The target was a metallo-beta-lactamase domain-containing protein from Porphyromonas.

Target sequence: MDSTYIHRPSFAAHRLIIGETSFSYPLLWLDTTSGCWELSSFSHESEAVVFLSGSLLLCPADLSPHLPADTQSVTLSEMQSRLHLLQTVPVHLYHFPTVSSLAHLLR

Starting minibinder: SARENRARVELMIEDPDVFVYARGLQRTLENKLGGLVSSARFFRAFREGEAAHEREKRRMRAVLLAHRDELLALFDRLAALEQ

All structures and binding effects here were predicted rather than measured, and experiments might show otherwise.

## Variant 1

E4L/F42W/F46K/E50D was predicted to be severely damaging relative to the starting design, the first incumbent. Binder F46, on helix 3, had nestled among target A12, A13, H14, Y25 and F51, while binder E4, F42 and E50 had met target I6, F51 and H14, respectively. The variant could not be placed reliably. Putting a charged lysine into a largely aromatic site was a plausible cause, though no mutation was isolated.

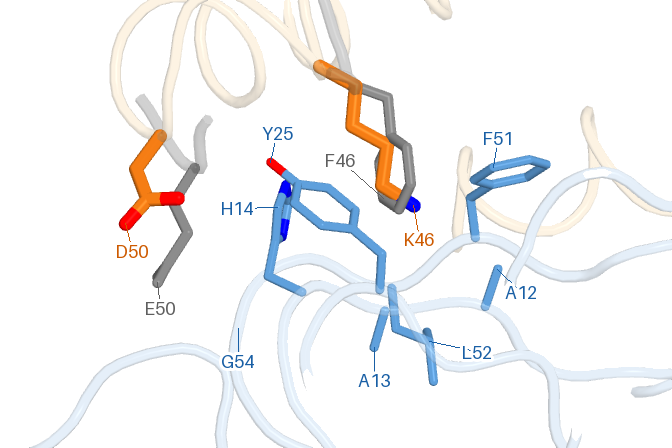
Binder F46K/E50D laid onto the incumbent's pose near target H14, Y25 and F51, with old side chains gray, new ones orange and target residues blue. These views use one predicted model apiece and draw its polar contacts as dashes; the text follows the consensus of the predictions, so the two can differ.

## Variant 2

R8K/F19S/Y21M/R47F was predicted to be very damaging, and its binding mode was uncertain. In the incumbent, F19 and Y21 on strand 1 paired through their backbones with target F51 and V49, and both rings rested against F51. Binder R47 made a backbone hydrogen bond to target Y25, and binder R8 grazed target A48. Serine and methionine could still pair as a strand, so the lost aromatic packing may have mattered more.

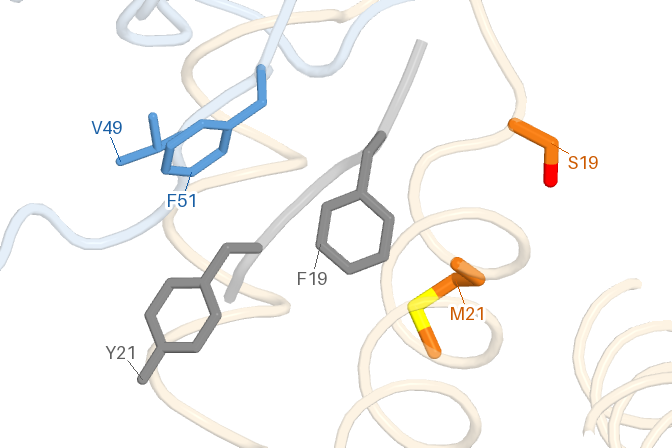
Binder Y21M/F19S laid onto the incumbent's pose beside target V49 and F51.

## Variant 3

For D15M/D17Q/F43D/K57A, the predicted effect was strongly damaging. Binder loop residue D15 had brushed target Y5, and D17 had lain against target H95 and P97. Binder F43 had contacted target F51, and binder K57 had hydrogen-bonded to target S53. No dependable complex emerged, leaving the exchange of a phenyl ring for a carboxylate beside F51 only a suspect.

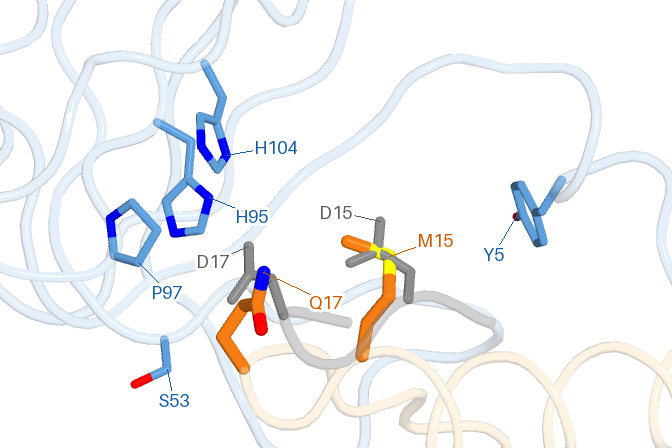
Binder D17Q/D15M with target Y5, H95 and P97.

## Variant 4

E4D was predicted to be tolerated, with no clear change, and the incumbent stayed. The glutamate on binder helix 1 had leaned on target I6, whereas the shorter aspartate only skimmed target H7. Binder L11 also lost contact with target T4. Neither lost contact appeared essential.

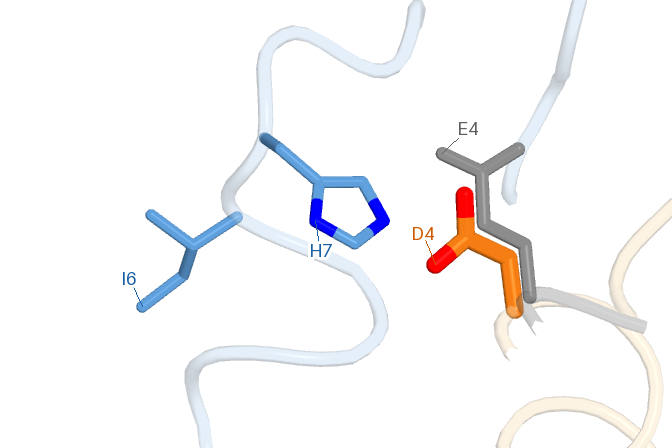
Binder E4D near target I6 and H7.

## Variant 5

The prediction for V18T/F42I/F46Y/E54P was heavily damaging, with no trustworthy placement. Binder V18 had lightly met target Y5 and V50–L52, binder F42 and F46 had both engaged target F51, and binder E54 had hydrogen-bonded to target S53. Proline may have distorted helix 4, while the altered side chains on helix 3 may have fitted less well around F51.

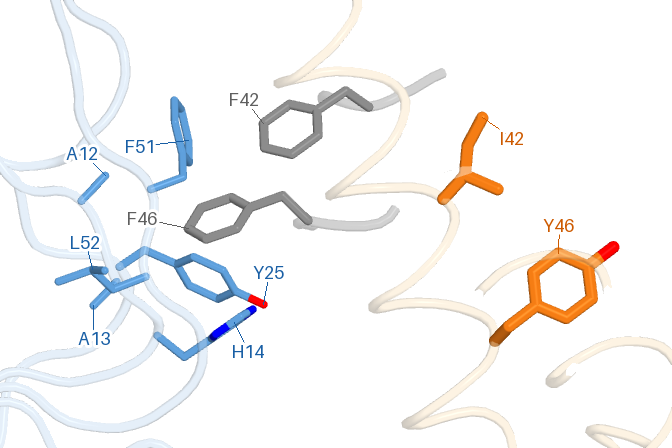
Binder F46Y/F42I overlaid on the incumbent's pose with target H14, Y25 and F51.

## Variant 6

E54D came out as tolerated, level with the incumbent in predicted binding, and was not kept. The shorter acid on binder helix 4 preserved the hydrogen bond to target S53. Packing of binder H53 against S53, and of binder L11 against target T4, disappeared at no evident cost.

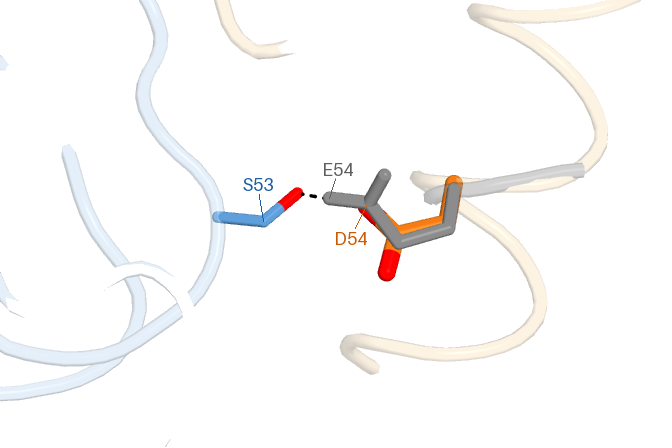
Binder E54D beside target S53.

## Variant 7

On its own, E50L was predicted to be damaging. The leucine on binder helix 4 retained the contact with target H14 and added target T98. Binder R23 gained a hydrogen bond to the target E45 backbone, and binder F46 reached target F42. These gains did not explain the decline; perhaps the polar surroundings of H14 suited glutamate better than a hydrocarbon.

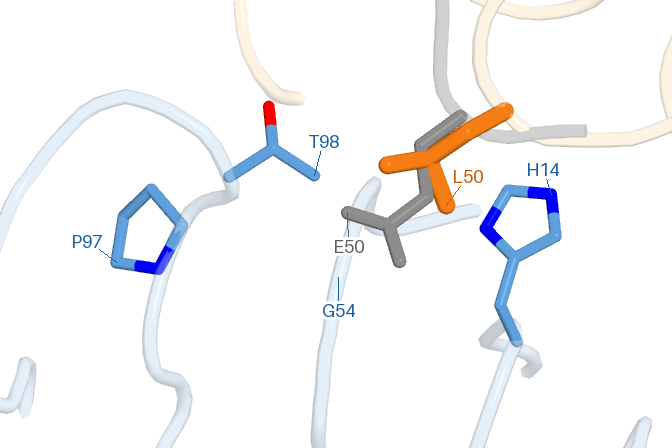
Binder E50L among target H14, G54, P97 and T98.

## Variant 8

R8Y/F42D/E50L/E54V was computed to be highly damaging and gave no reliable binding geometry. Binder R8 had only grazed target A48, but the other mutations put a charge where binder F42 had met target F51, changed the partner of target H14, and removed the E54 carboxylate that bonded to target S53. The decline exceeded that of E50L alone, suggesting that at least one other mutation contributed.

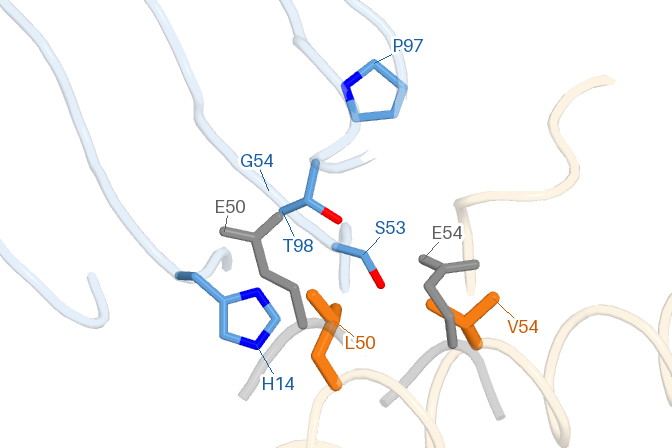
Binder E50L/E54V with target H14, S53 and T98.

## Variant 9

Combining E4L/D17E/V20A/E50R was predicted to be very damaging. The original residues had contacted target I6, the H95/P97 pair, V49/V50 (faintly) and H14, respectively, but the new interface was too uncertain to read. Alanine favors strands less than valine does and may have weakened binder strand 1. The charge reversal at binder position 50 was another candidate.

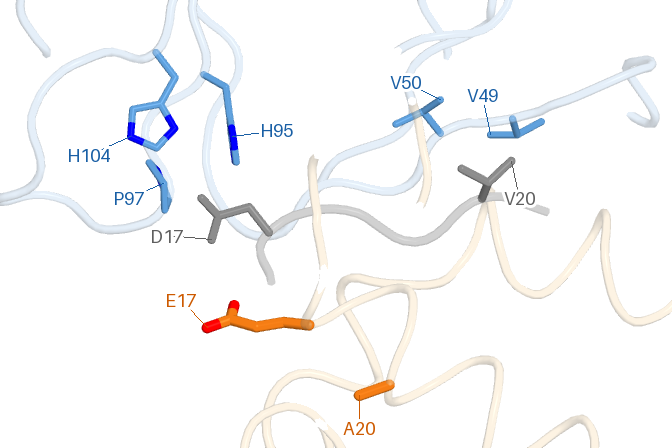
Binder D17E/V20A laid onto the incumbent's pose near target V49, V50, H95 and P97.

## Variant 10

With R23K, the prediction was neutral: the mutation was tolerated but not adopted. The arginine on binder helix 2 had made glancing contacts with target E45 and E47, and lysine kept only the latter. Binder L11 lost target T4. Retaining a positive charge near this acidic loop may have been enough.

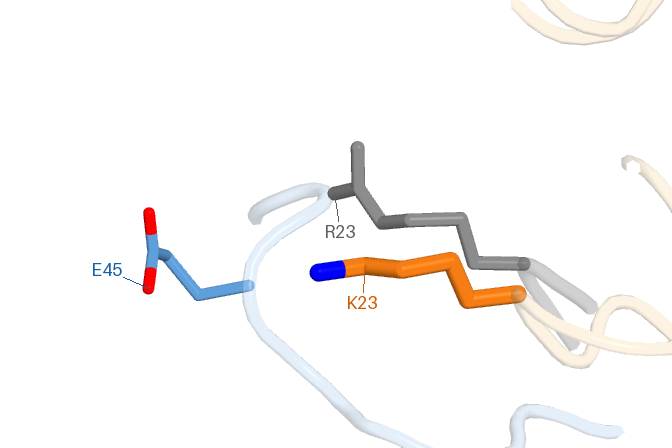
Binder R23K near target E45.

## Variant 11

The single mutation G49L was predicted to be severely damaging. The glycine, in the loop between binder helices 3 and 4, had sat just within reach of target H14 and Y25; with leucine, the complex could not be modelled with confidence. There was probably too little room for the side chain, or the turn needed backbone angles most accessible to glycine.

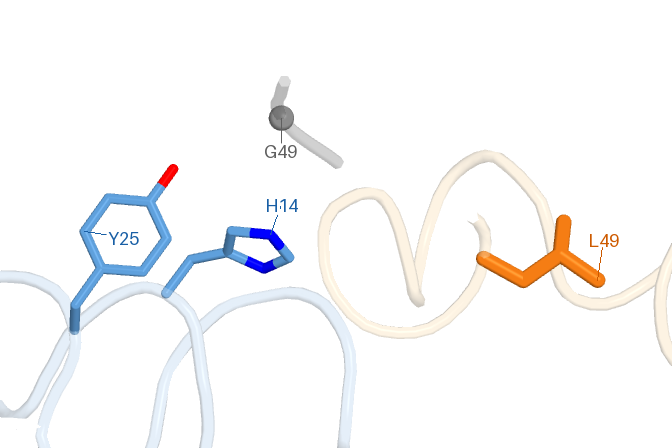
Binder G49L overlaid on the incumbent's pose beside target H14 and Y25.

## Variant 12

F19H/F46V/E50K/E54L had a strongly damaging predicted effect. Binder H19 kept its backbone pairing with target F51, but binder positions 19, 21 and 43 all lost their packing against that residue. The smaller V46 contacted target Y25, F42 and F51 while giving up A12–H14. Binder K50 still met target H14, and binder L54 lost the hydrogen bond to target S53. A new salt bridge from binder R23 to target E47 apparently could not offset the thinner aromatic cluster and other losses.

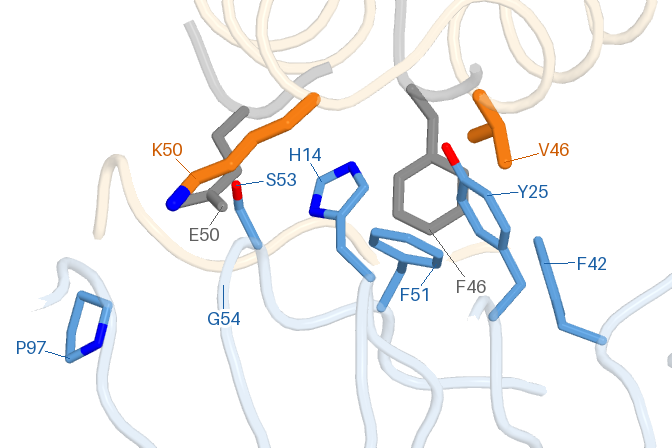
Binder F46V/E50K with target H14, Y25, F42 and F51.

## Variant 13

S39F was predicted to be advantageous and became the incumbent. Neither serine nor phenylalanine at this helix 3 position made a persistent target contact. Elsewhere, binder L11 lost target T4, binder F19 lost its packing against target F51, and binder K57 lost its hydrogen bond to target S53. The contacts therefore did not explain the gain, though the ring might have improved packing within the binder.

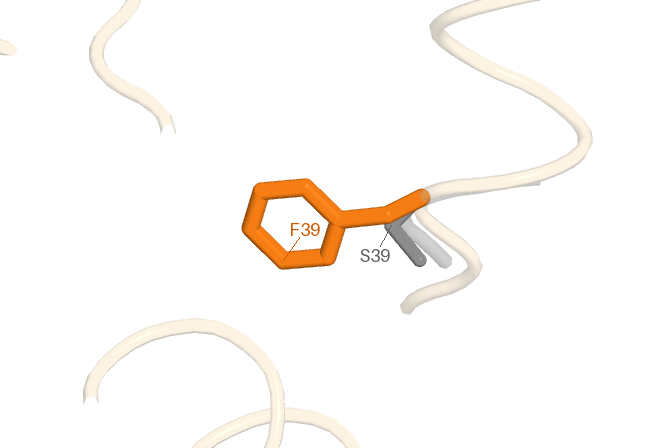
Binder S39F, with no target residue close enough to be drawn.

## Variant 14

Added to S39F, A22T/A51E/H53F/L64F was predicted to be advantageous, and all four mutations were carried forward. Binder F53, on helix 4, contacted target H14, F51 and S53, as the histidine had. Binder T22 likewise kept target A48, while binder E51 and F64 had no lasting target partners. A more hydrophobic ring beside target F51, or threonine's preference for strands, could have helped, but their effects were not separated.

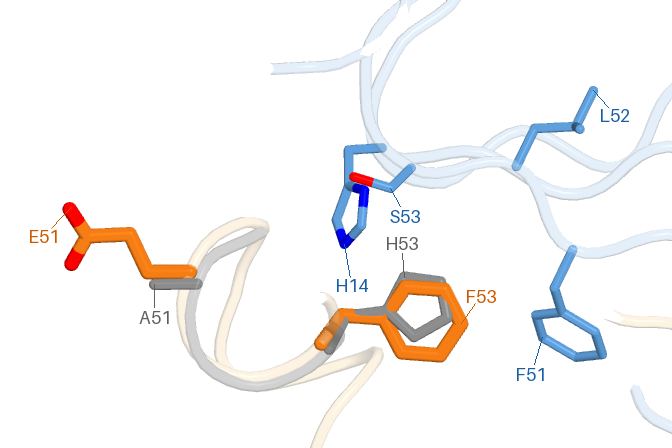
Binder H53F/A51E with target H14, F51, L52 and S53.

## Variant 15

R8K was predicted to be tolerated, making no appreciable difference, so arginine stayed. In this incumbent, R8 on helix 1 had no consistent target contact, whereas lysine settled against target Y5. Binder Y21 gained packing with target V49, and binder E54 lost packing with target S53. These shifts seemed either minor or mutually offsetting.

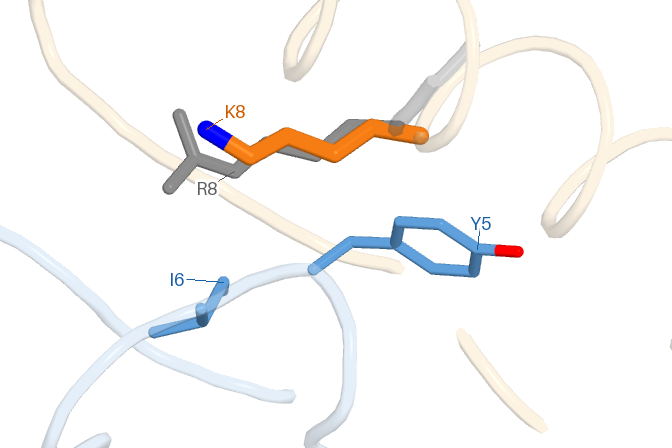
Binder R8K near target Y5 and I6.

## Variant 16

The prediction for K57M was advantageous, and methionine joined the incumbent. The lysine on helix 4 had only brushed target S53, and its replacement made no regular target contact. However, binder D17 gained a backbone-to-backbone hydrogen bond with S53, binder R8 met target Y5, and binder T22 shifted from target A48 to I6. Binder E50 lost its contact with target G54 and its hydrogen bond to T98. The benefit was probably indirect, perhaps through extended backbone pairing.

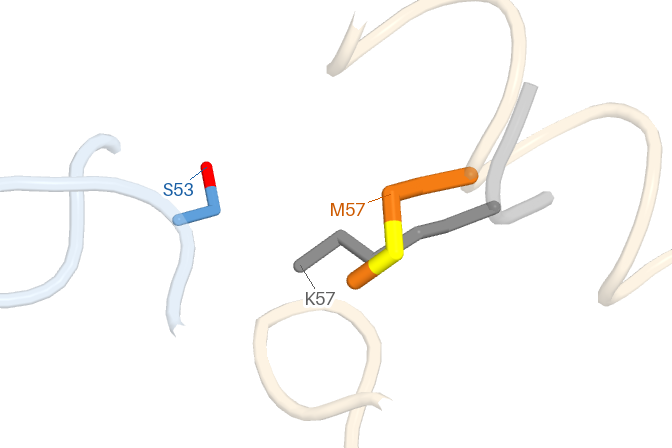
Binder K57M with target S53.

## Variant 17

F19W was predicted to be damaging and was discarded. Tryptophan preserved the backbone hydrogen bond from strand 1 to target F51 but added no packing of its own. Binder R23 lost its backbone pairing with target E47, although binder L11 regained target T4 and binder E50 again bonded to target T98. The bulkier ring may have disturbed the alignment at the far end of the strand.

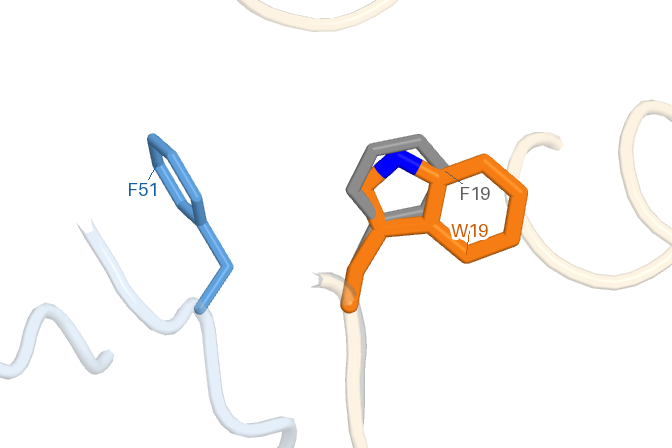
Binder F19W beside target F51.

## Variant 18

R8E/F19N/F46Y/E50R was computed to be greatly damaging. Binder E8 only skimmed target Y5 and I6, where arginine had hydrogen-bonded to the Y5 backbone. Binder N19 stayed paired with target F51. Binder Y46 gained a hydrogen bond to the target A13 backbone but lost contact with A12 and the backbone bond to Y25. Binder R50 forfeited glutamate's salt bridge with target R15, and binder R23 lost its pairing with target E47. Repulsion between R50 and R15 was one plausible contributor.

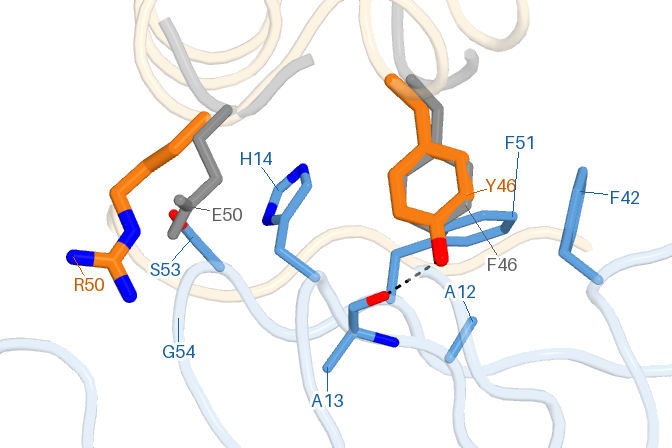
Binder F46Y/E50R with target A12, A13, H14 and F51.

## Variant 19

For D15F/V18F/F42T/F43W, the predicted outcome was very damaging. Binder position 15 remained off the interface, and binder F18 added target V50 to its L52 contact. Binder W43 kept target F51 while trading target H44 for F42, but binder T42 lost F51 altogether. Binder R8 and T22 also lost packing with target Y5 and I6, and binder R23 its bond to the target E45 backbone. Added bulk apparently did not compensate for these losses.

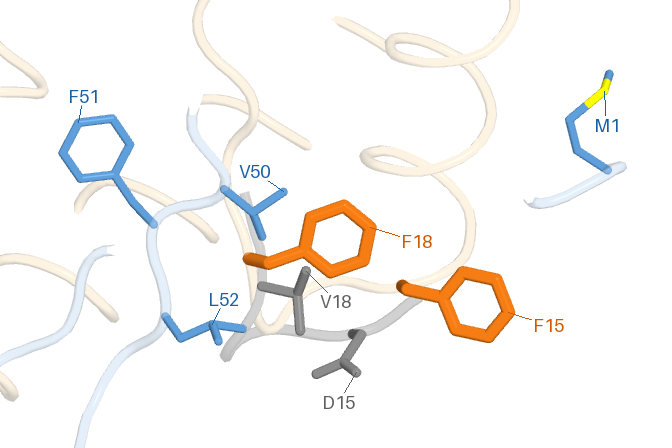
Binder V18F/D15F with target M1, V50, F51 and L52.

## Final design

The best design was variant 16, carrying A22T/S39F/A51E/H53F/K57M/L64F. It was predicted to bind far better than the start, with a confidently modelled interface.

Final sequence: SARENRARVELMIEDPDVFVYTRGLQRTLENKLGGLVSFARFFRAFREGEEAFEREMRRMRAVFLAHRDELLALFDRLAALEQ

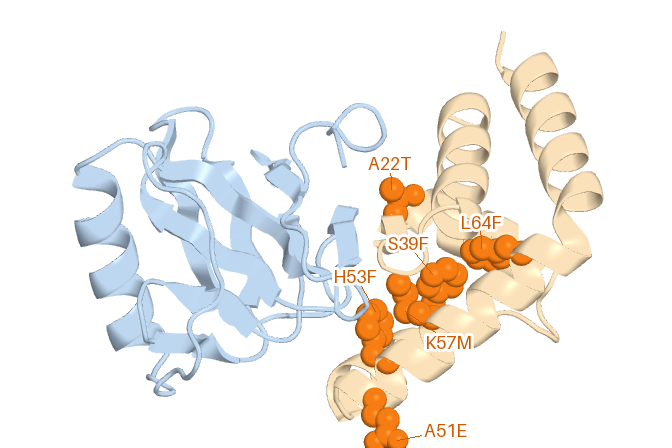
The whole final complex, with the target pale blue, the binder pale orange and side chains that differ from the start as orange spheres.

## What the predictions favored

The predictions favored a binder strand running along the target's own, with backbone hydrogen bonds from binder D17, F19, Y21 and R23 to target S53, F51, V49 and E47, respectively. Aromatic side chains at binder Y21, F42, F43, F46 and F53 surrounded target F51, and F46 also reached target A12–H14, Y25 and F42.

Around this core, the preferred design matched charges and polar groups: binder E50 with target R15, binder R23 with target E47, and binder E54 with target S53 and T98. Binder helix 1 covered target Y5. Conservative changes were tolerated at binder positions 4, 8, 23 and 54, and hydrophobic residues at 39 and 57 helped without steadily contacting the target.

The clearest changes to avoid, each tested alone, were leucine at binder G49 or E50 and tryptophan at F19. The predictions also disfavored every variant that replaced binder F42, F43 or F46, although those mutations always came with others.